User: The target is a bacterial ChrR-like anti-ECFsigma factor.

Target sequence: MNAQTVLAAALGNAPAALDWAPLRPDVAIAPVYRAADGGFTAAYLRYAPGARVPAHEHVGHELILVLEGAQSDPRGRYPAGSLVVNPPGSRHHVWSDEGCLVLIVWERPVRFLEDPAAVDRPGEQP

Starting nanobody, numbered sequentially along the chain: QVQLVESGGGLVQPGGSLRLSCAASGFSISDRRLQWMGWFRQAPGQGLEAVAAISTDGGSTYYADSVKGRFTISRDNSKNTLYLQMNSLRAEDTAVYYCAAGSFFGYFFPGFVAYWGQGTLVTVSS

Predicted structure:
Amino acid sequence: MNAQTVLAAALGNAPAALDWAPLRPDVAIAPVYRAADGGFTAAYLRYAPGARVPAHEHVGHELILVLEGAQSDPRGRYPAGSLVVNPPGSRHHVWSDEGCLVLIVWERPVRFLEDPAAVDRPGEQP
Amino acid sequence: QVQLVESGGGLVQPGGSLRLSCAASGFSISDRRLQWMGWFRQAPGQGLEAVAAISTDGGSTYYADSVKGRFTISRDNSKNTLYLQMNSLRAEDTAVYYCAAGSFFGYFFPGFVAYWGQGTLVTVSS
């Protein structure tokens, strides 16, 4: 049975009470909704200061609302209040110097364009 | 601090067997914030390949087509350890094998790995 998902105070204190899990080095995720097929996801992401996401391609549409701090890519810096839409086929890498909290919705997970494990594994940093 | 430590690699003849272990510390392998643990491998000059993964509750598994029927992933929660039984080994199985853990079962991409091990070398040579 499919039921709606409701998260009260989603722009307020709701993220603090969620079950945060590590997604990748320096980036945590708190899911709000995941489709059963593993595609569509709505979640919060938290970037620690200095966090990076290696170059990737958006397979589906991705929407990012910045709630705290700022998220950057080669095209700009997006402080809290920014809404970013990444259409299918678009590519970038992402970082956050001060850290950030974002609400993210994606139709499909991204496809990484290089070997992020060469950066992420202990002792593998350039 | 979270640590994944692989062991059990080595030199083996084609047709032989090895069992890899991955001892986890700093978190429980049954932690519900993680959805899977698994193994990636990297052959010389190649990118990372997802080899096998098992869900945190043990109910779902993934195997790459190249290893189906030969490799078996398992876990022992009491020892906080993940295993990979590798049978009928072939020269093309030669690689460094990495233990990994992540938050989205089915998303076995290097960029979605929360914790990596240091790697253990498996050499299959006649």

All structures and binding outcomes discussed here are computed predictions, not measurements.

What does Leu34Tyr do in the binder's CDR1?

Reply: This mutant is predicted to bind worse than the start. Leu34 rests against the target's Pro22, where a larger ring may fit poorly, but the mutant has no reliable modelled pose to confirm that.

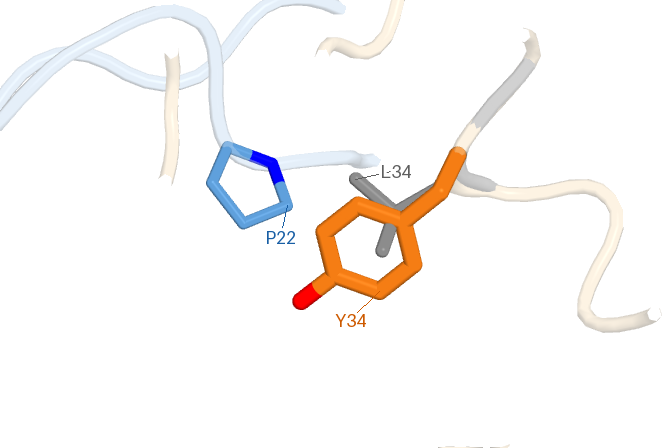
Leu34Tyr beside target Pro22, with the old side chain gray, the new one orange and target residues blue. Dashes in these pictures mark polar contacts in a single prediction; the description keeps to bonds found in a majority of the models.

User: What about Pro110Arg in CDR3?

Reply: Predicted binding is much weaker. Pro110 lies against the target's Pro116, and the mutant cannot be placed with confidence. Arginine may sacrifice both that compact contact and the loop's stiffness.

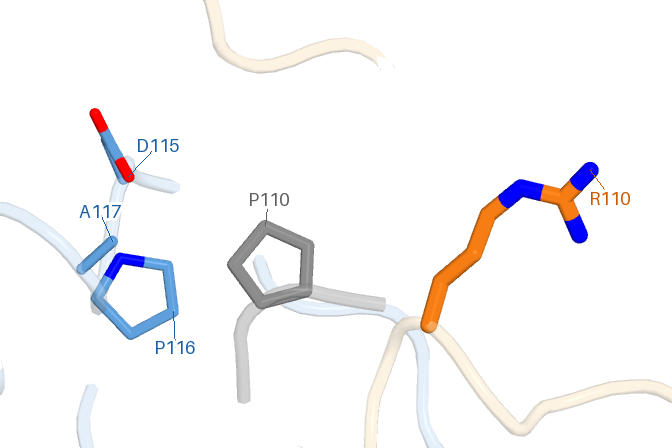
Pro110Arg overlaid on the earlier pose, near target Asp115, Pro116 and Ala117.

User: And Gln35Pro/Gly111Pro?

Reply: The pair is predicted to bind far worse. Gln35 in CDR1 only grazes the target's Arg34, while Gly111 in CDR3 hydrogen-bonds through its backbone to the target's Arg24. Proline could distort either loop, but the new pose is uncertain and neither mutation can be singled out.

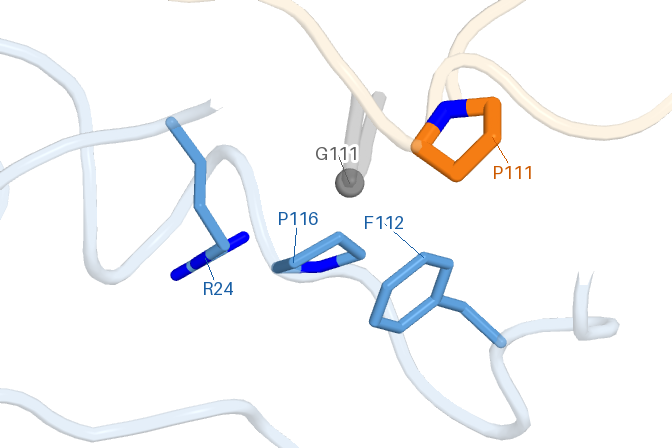
Gly111Pro overlaid on the earlier pose, near target Arg24, Phe112 and Pro116.

User: How does Tyr107Phe/Val113Pro fare in CDR3?

Reply: Its predicted binding is far weaker, with no dependable pose. Tyr107 hydrogen-bonds to the backbone of target Gly38 and Gly39 and leans on Trp106 and Pro109, whereas Val113 hardly meets the target. The missing hydroxyl, a proline-constrained backbone or both could be responsible.

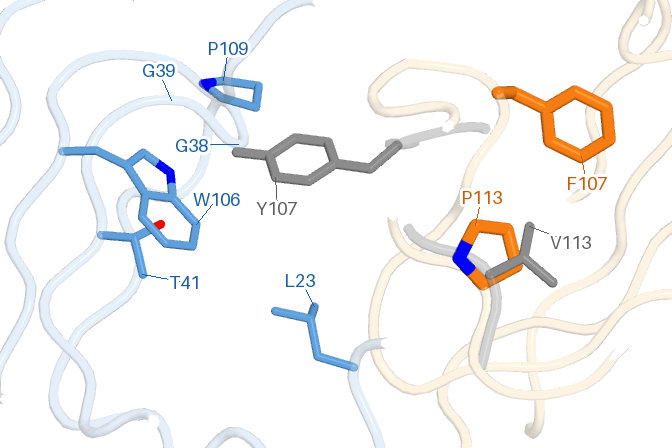
Tyr107Phe/Val113Pro overlaid on the earlier pose, near target Leu23, Gly38, Gly39 and Trp106.

User: What happens with Ser103Leu, also in CDR3?

Reply: It is predicted to bind much worse. Ser103 hydrogen-bonds to the backbone of target Pro22. The mutant's placement is unclear, but leucine is plausibly too bulky so close to the target's main chain.

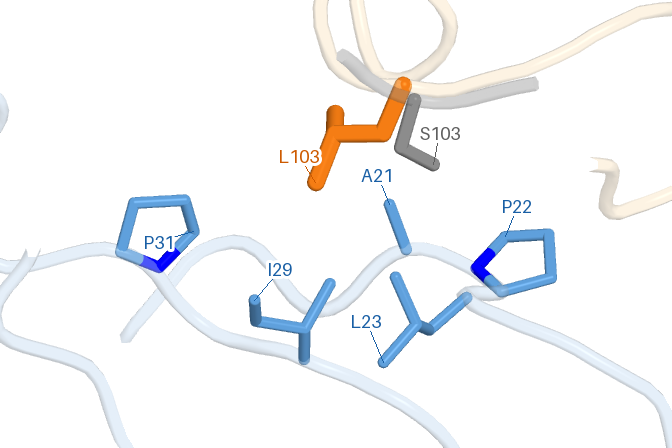
Ser103Leu near target Ala21, Pro22, Leu23, Ile29 and Pro31.

User: What about Gln35Glu?

Reply: Predicted binding is much stronger, and this mutant replaces the start as the running best. Where glutamine only brushes the target's Arg34, glutamate forms a salt bridge with it. Adding a complementary charge at nearly the same size probably explains the gain, despite a lost contact between framework Leu48 and target Ala117.

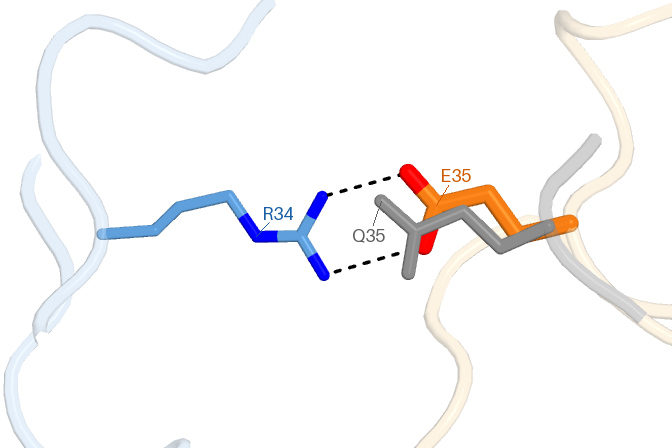
Gln35Glu beside target Arg34.

User: And Ser103Phe/Ala114Trp?

Reply: This mutant is predicted to bind far worse than the running best. Both small CDR3 residues meet the target's Pro22, serine by a hydrogen bond and alanine by packing. Large rings probably crowd that area, though there is no trustworthy pose and their effects cannot be separated.

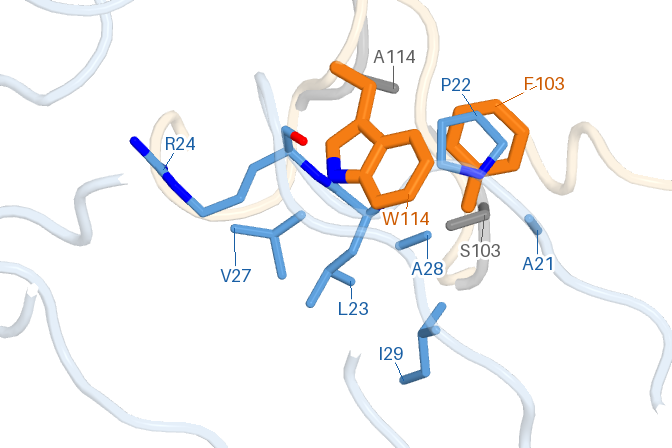
Ser103Phe/Ala114Trp overlaid on the earlier pose, near target Ala21, Pro22, Leu23 and Arg24.

User: What does Ser103Ala/Gly106Gln do?

Reply: It is predicted to bind better, so both mutations join Glu35 in the running best. Ala103 gives up serine's hydrogen bond and only skims target Ala21 and Pro22. Gly106 in CDR3 has no steady contact, but Gln106 hydrogen-bonds to the target's Arg34 and Ala36 backbone and rests on Gly38.

Nearby, binder Phe104 trades target Thr41 for Leu23, binder Tyr107 loses its bond to Gly39, and binder Phe112 leaves Pro109. Glutamine's reach may outweigh the losses, although neither mutation is tested alone.

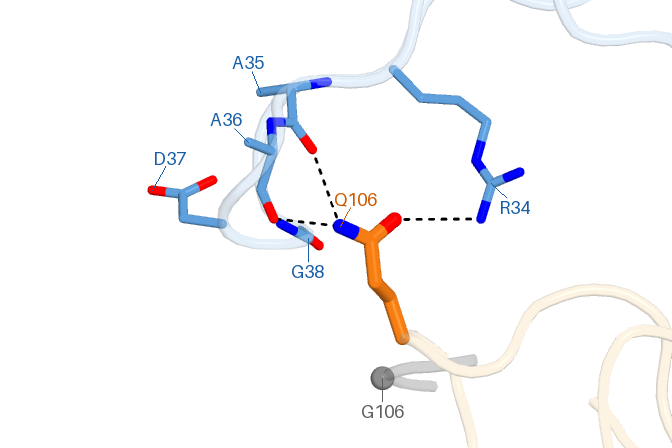
Gly106Gln near target Arg34, Ala36 and Gly38.

User: How about Phe112Glu in the binder's CDR3?

Reply: Predicted binding becomes far weaker. The phenylalanine touches Leu23 and the target's own Phe112, while glutamate keeps only Leu23. Binder Gln106 and Tyr107 also lose hydrogen bonds. A charge seems poorly suited to this hydrophobic patch.

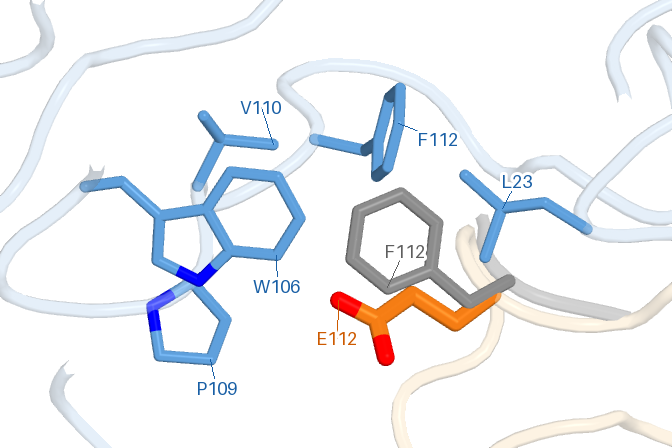
Phe112Glu among target Leu23, Trp106, Pro109, Val110 and Phe112.

User: And Val113Gly?

Reply: The mutant is predicted to bind much worse. Either residue only grazes target Leu23, Arg24 and Pro25, so direct contacts don't explain it. Glycine may loosen CDR3, which would fit binder Gln106 losing its bond to target Ala36 and Pro110 parting from target Pro116.

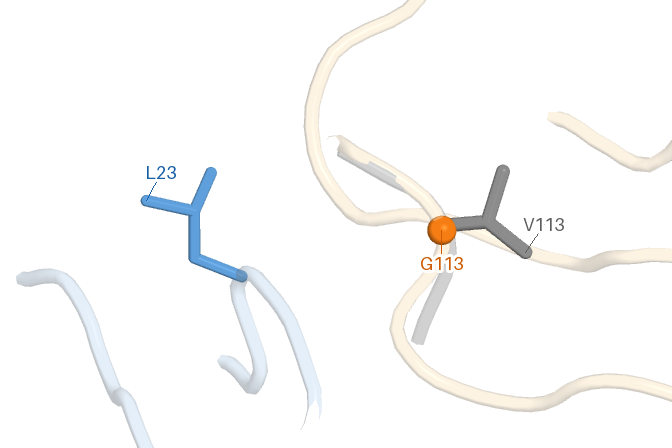
Val113Gly beside target Leu23.

User: What comes of Phe104His in CDR3?

Reply: Predicted binding is weaker. Histidine keeps phenylalanine's contacts with target Ile29, Pro31 and Arg34 but loses Leu23, and binder Tyr107 loses a hydrogen bond to target Trp106. The smaller, more polar ring probably covers this largely nonpolar surface less well.

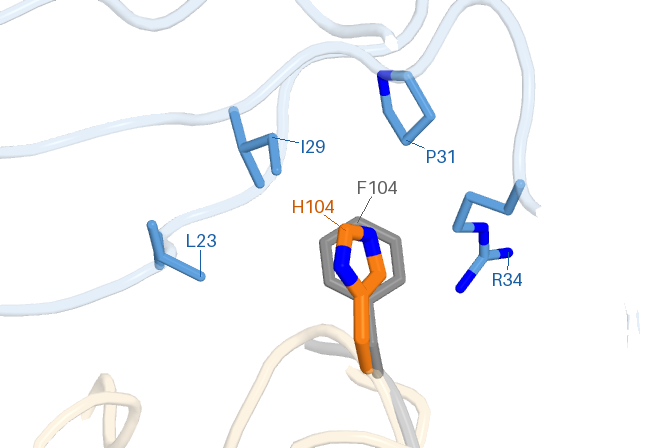
Phe104His near target Leu23, Ile29, Pro31 and Arg34.

User: What about Glu35Pro?

Reply: It is predicted to bind far worse. The salt bridge to target Arg34 gives way to a glancing contact, and binder Gln106 and Tyr107 lose hydrogen bonds to target Ala36 and Thr41. This supports a role for the charge, though proline may also disturb the backbone.

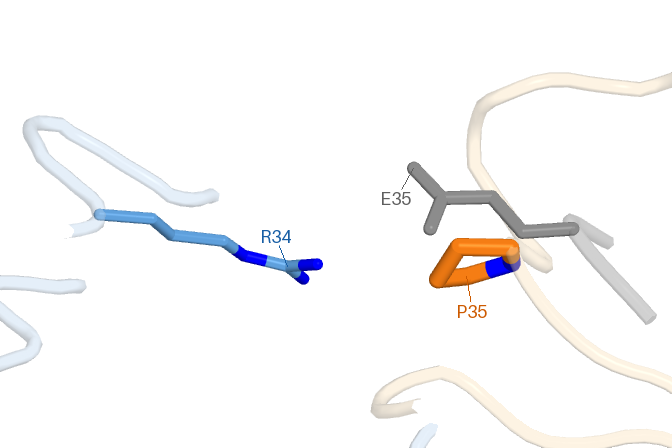
Glu35Pro beside target Arg34.

User: How does Phe112Trp fare?

Reply: This mutant is predicted to bind better and becomes the running best. Tryptophan keeps the contacts with target Leu23 and Phe112 and adds Trp106, Pro109 and Val110. Its broader ring appears to fill the hydrophobic patch more completely, even as binder Phe104 loses touch with Leu23.

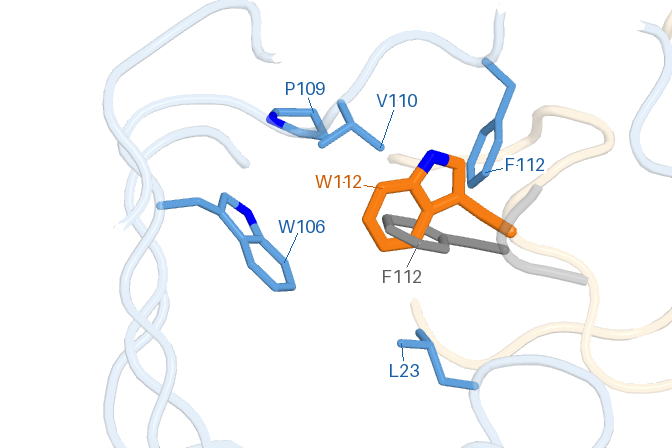
Phe112Trp among target Leu23, Trp106, Pro109, Val110 and Phe112.

User: And Phe104Ser/Val113Leu?

Reply: Predicted binding is much weaker, and the pose is unresolved. Phe104 covers target Ile29, Pro31 and Arg34, while Val113 makes little contact. Losing the ring is a plausible cause, but this pair alone cannot establish it.

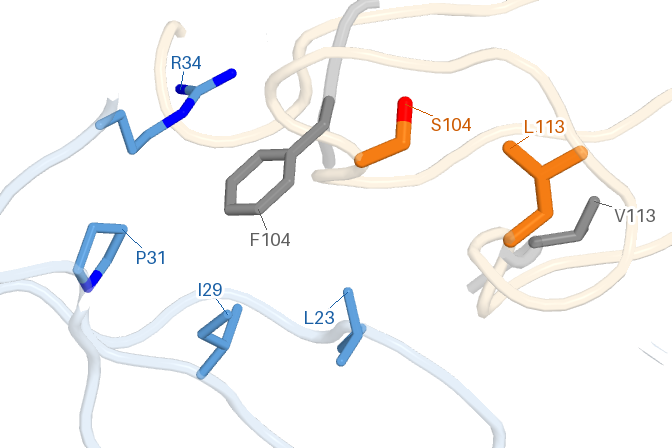
Phe104Ser/Val113Leu overlaid on the earlier pose, near target Leu23, Ile29, Pro31 and Arg34.

User: What happens with Phe104Tyr/Tyr107Arg?

Reply: The pair is predicted to bind worse. Tyr104 keeps target Arg34 but exchanges Ile29 and Pro31 for Leu23, Trp106 and a hydrogen bond to Thr41. Arg107 makes no steady contact, giving up tyrosine's packing and its bonds to target Gly38, Gly39, Thr41 and Trp106. That loss may outweigh anything Tyr104 adds, though neither mutation is isolated.

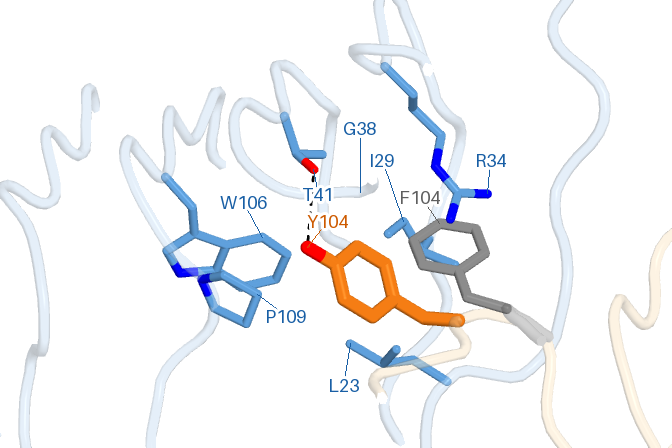
Phe104Tyr near target Leu23, Ile29, Arg34, Thr41 and Trp106.

User: What does Ala114Leu do?

Reply: It makes predicted binding far weaker. Leucine retains alanine's contact with target Pro22 and adds Arg24, but in CDR1, Arg33 loses target Asp19 and Trp20, and Leu34 loses Pro22. The extra bulk seems to displace the neighboring loop.

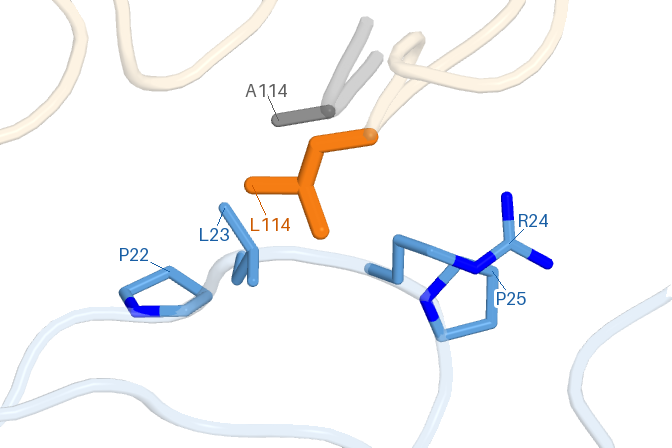
Ala114Leu near target Pro22, Leu23, Arg24 and Pro25.

User: How about Leu34Arg?

Reply: This mutant is predicted to bind much worse. Like leucine, the arginine lies against target Pro22, but binder Arg33 loses its hold on the target's Trp20 backbone and Ala21. A long, charged neighbor may unsettle it, and a new hydrogen bond from framework Gln42 to target Arg121 apparently does not compensate.

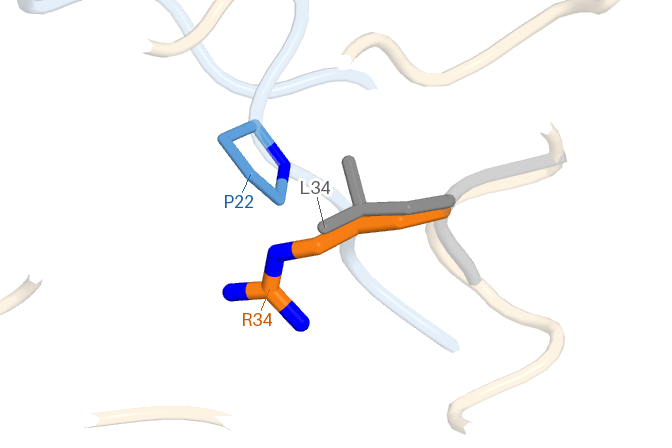
Leu34Arg beside target Pro22.

User: And Phe104Ser by itself?

Reply: Predicted binding is far weaker. Serine loses target Ile29 and Pro31 and scarcely reaches Arg34, while binder Tyr107 loses its packing against target Gly38 and Trp106. Removing the ring is thus damaging even without Val113Leu, perhaps partly because it helps position Tyr107.

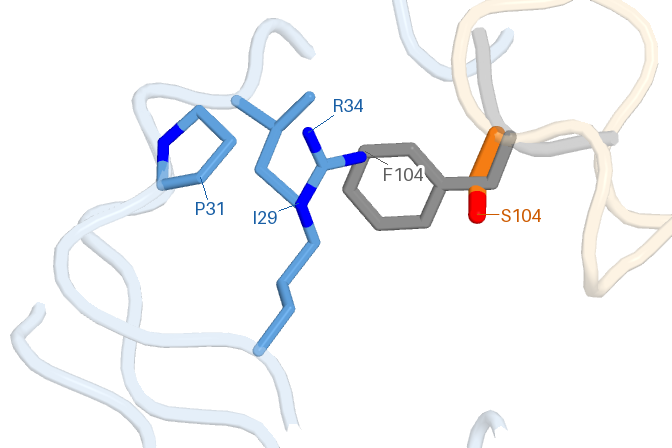
Phe104Ser near target Ile29, Pro31 and Arg34.

User: Which design ranks best overall, and what does this target want from a binder?

Reply: The best is Gln35Glu/Ser103Ala/Gly106Gln/Phe112Trp, which has a confidently modelled interface and is predicted to bind far better than the start.

Its sequence is: QVQLVESGGGLVQPGGSLRLSCAASGFSISDRRLEWMGWFRQAPGQGLEAVAAISTDGGSTYYADSVKGRFTISRDNSKNTLYLQMNSLRAEDTAVYYCAAGAFFQYFFPGWVAYWGQGTLVTVSS

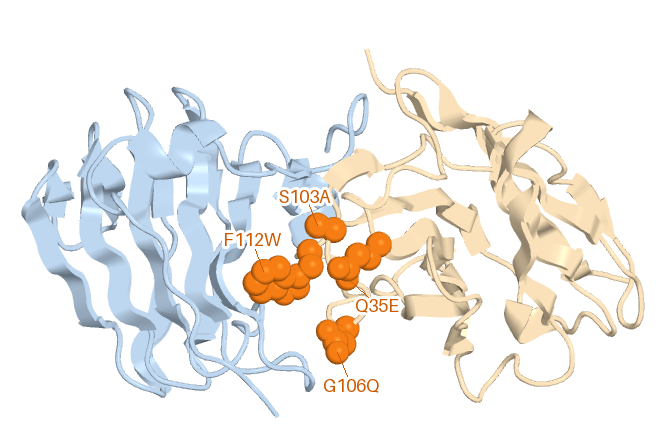
The whole final complex, with the target pale blue, the binder pale orange and side chains that differ from the start as orange spheres.

The predictions favor an aromatic CDR3 supported by well-placed polar groups. Binder Phe104 covers target Ile29, Pro31 and Arg34; Tyr107 combines packing with hydrogen bonds around target Gly38 and Trp106; and Trp112 fills the hydrophobic patch between target Leu23 and Phe112. Glutamate at binder position 35 pairs with the target's Arg34. Gln106, favored together with Ala103, reaches the target's backbone at Ala36. Binder Arg33, Tyr115 and framework Leu48, Tyr98 and Trp116 add contacts whose importance is untested.

Around the target's Pro22, the predictions favor leucine at binder position 34 and small side chains at 103 and 114. They also favor keeping Pro110, Gly111 and Val113, possibly for loop shape, though Gly111 is changed only in a pair. They argue against bulk near Pro22, a negative charge at binder position 112, small or polar replacements for Phe104, and new prolines or glycine at the loop positions tried.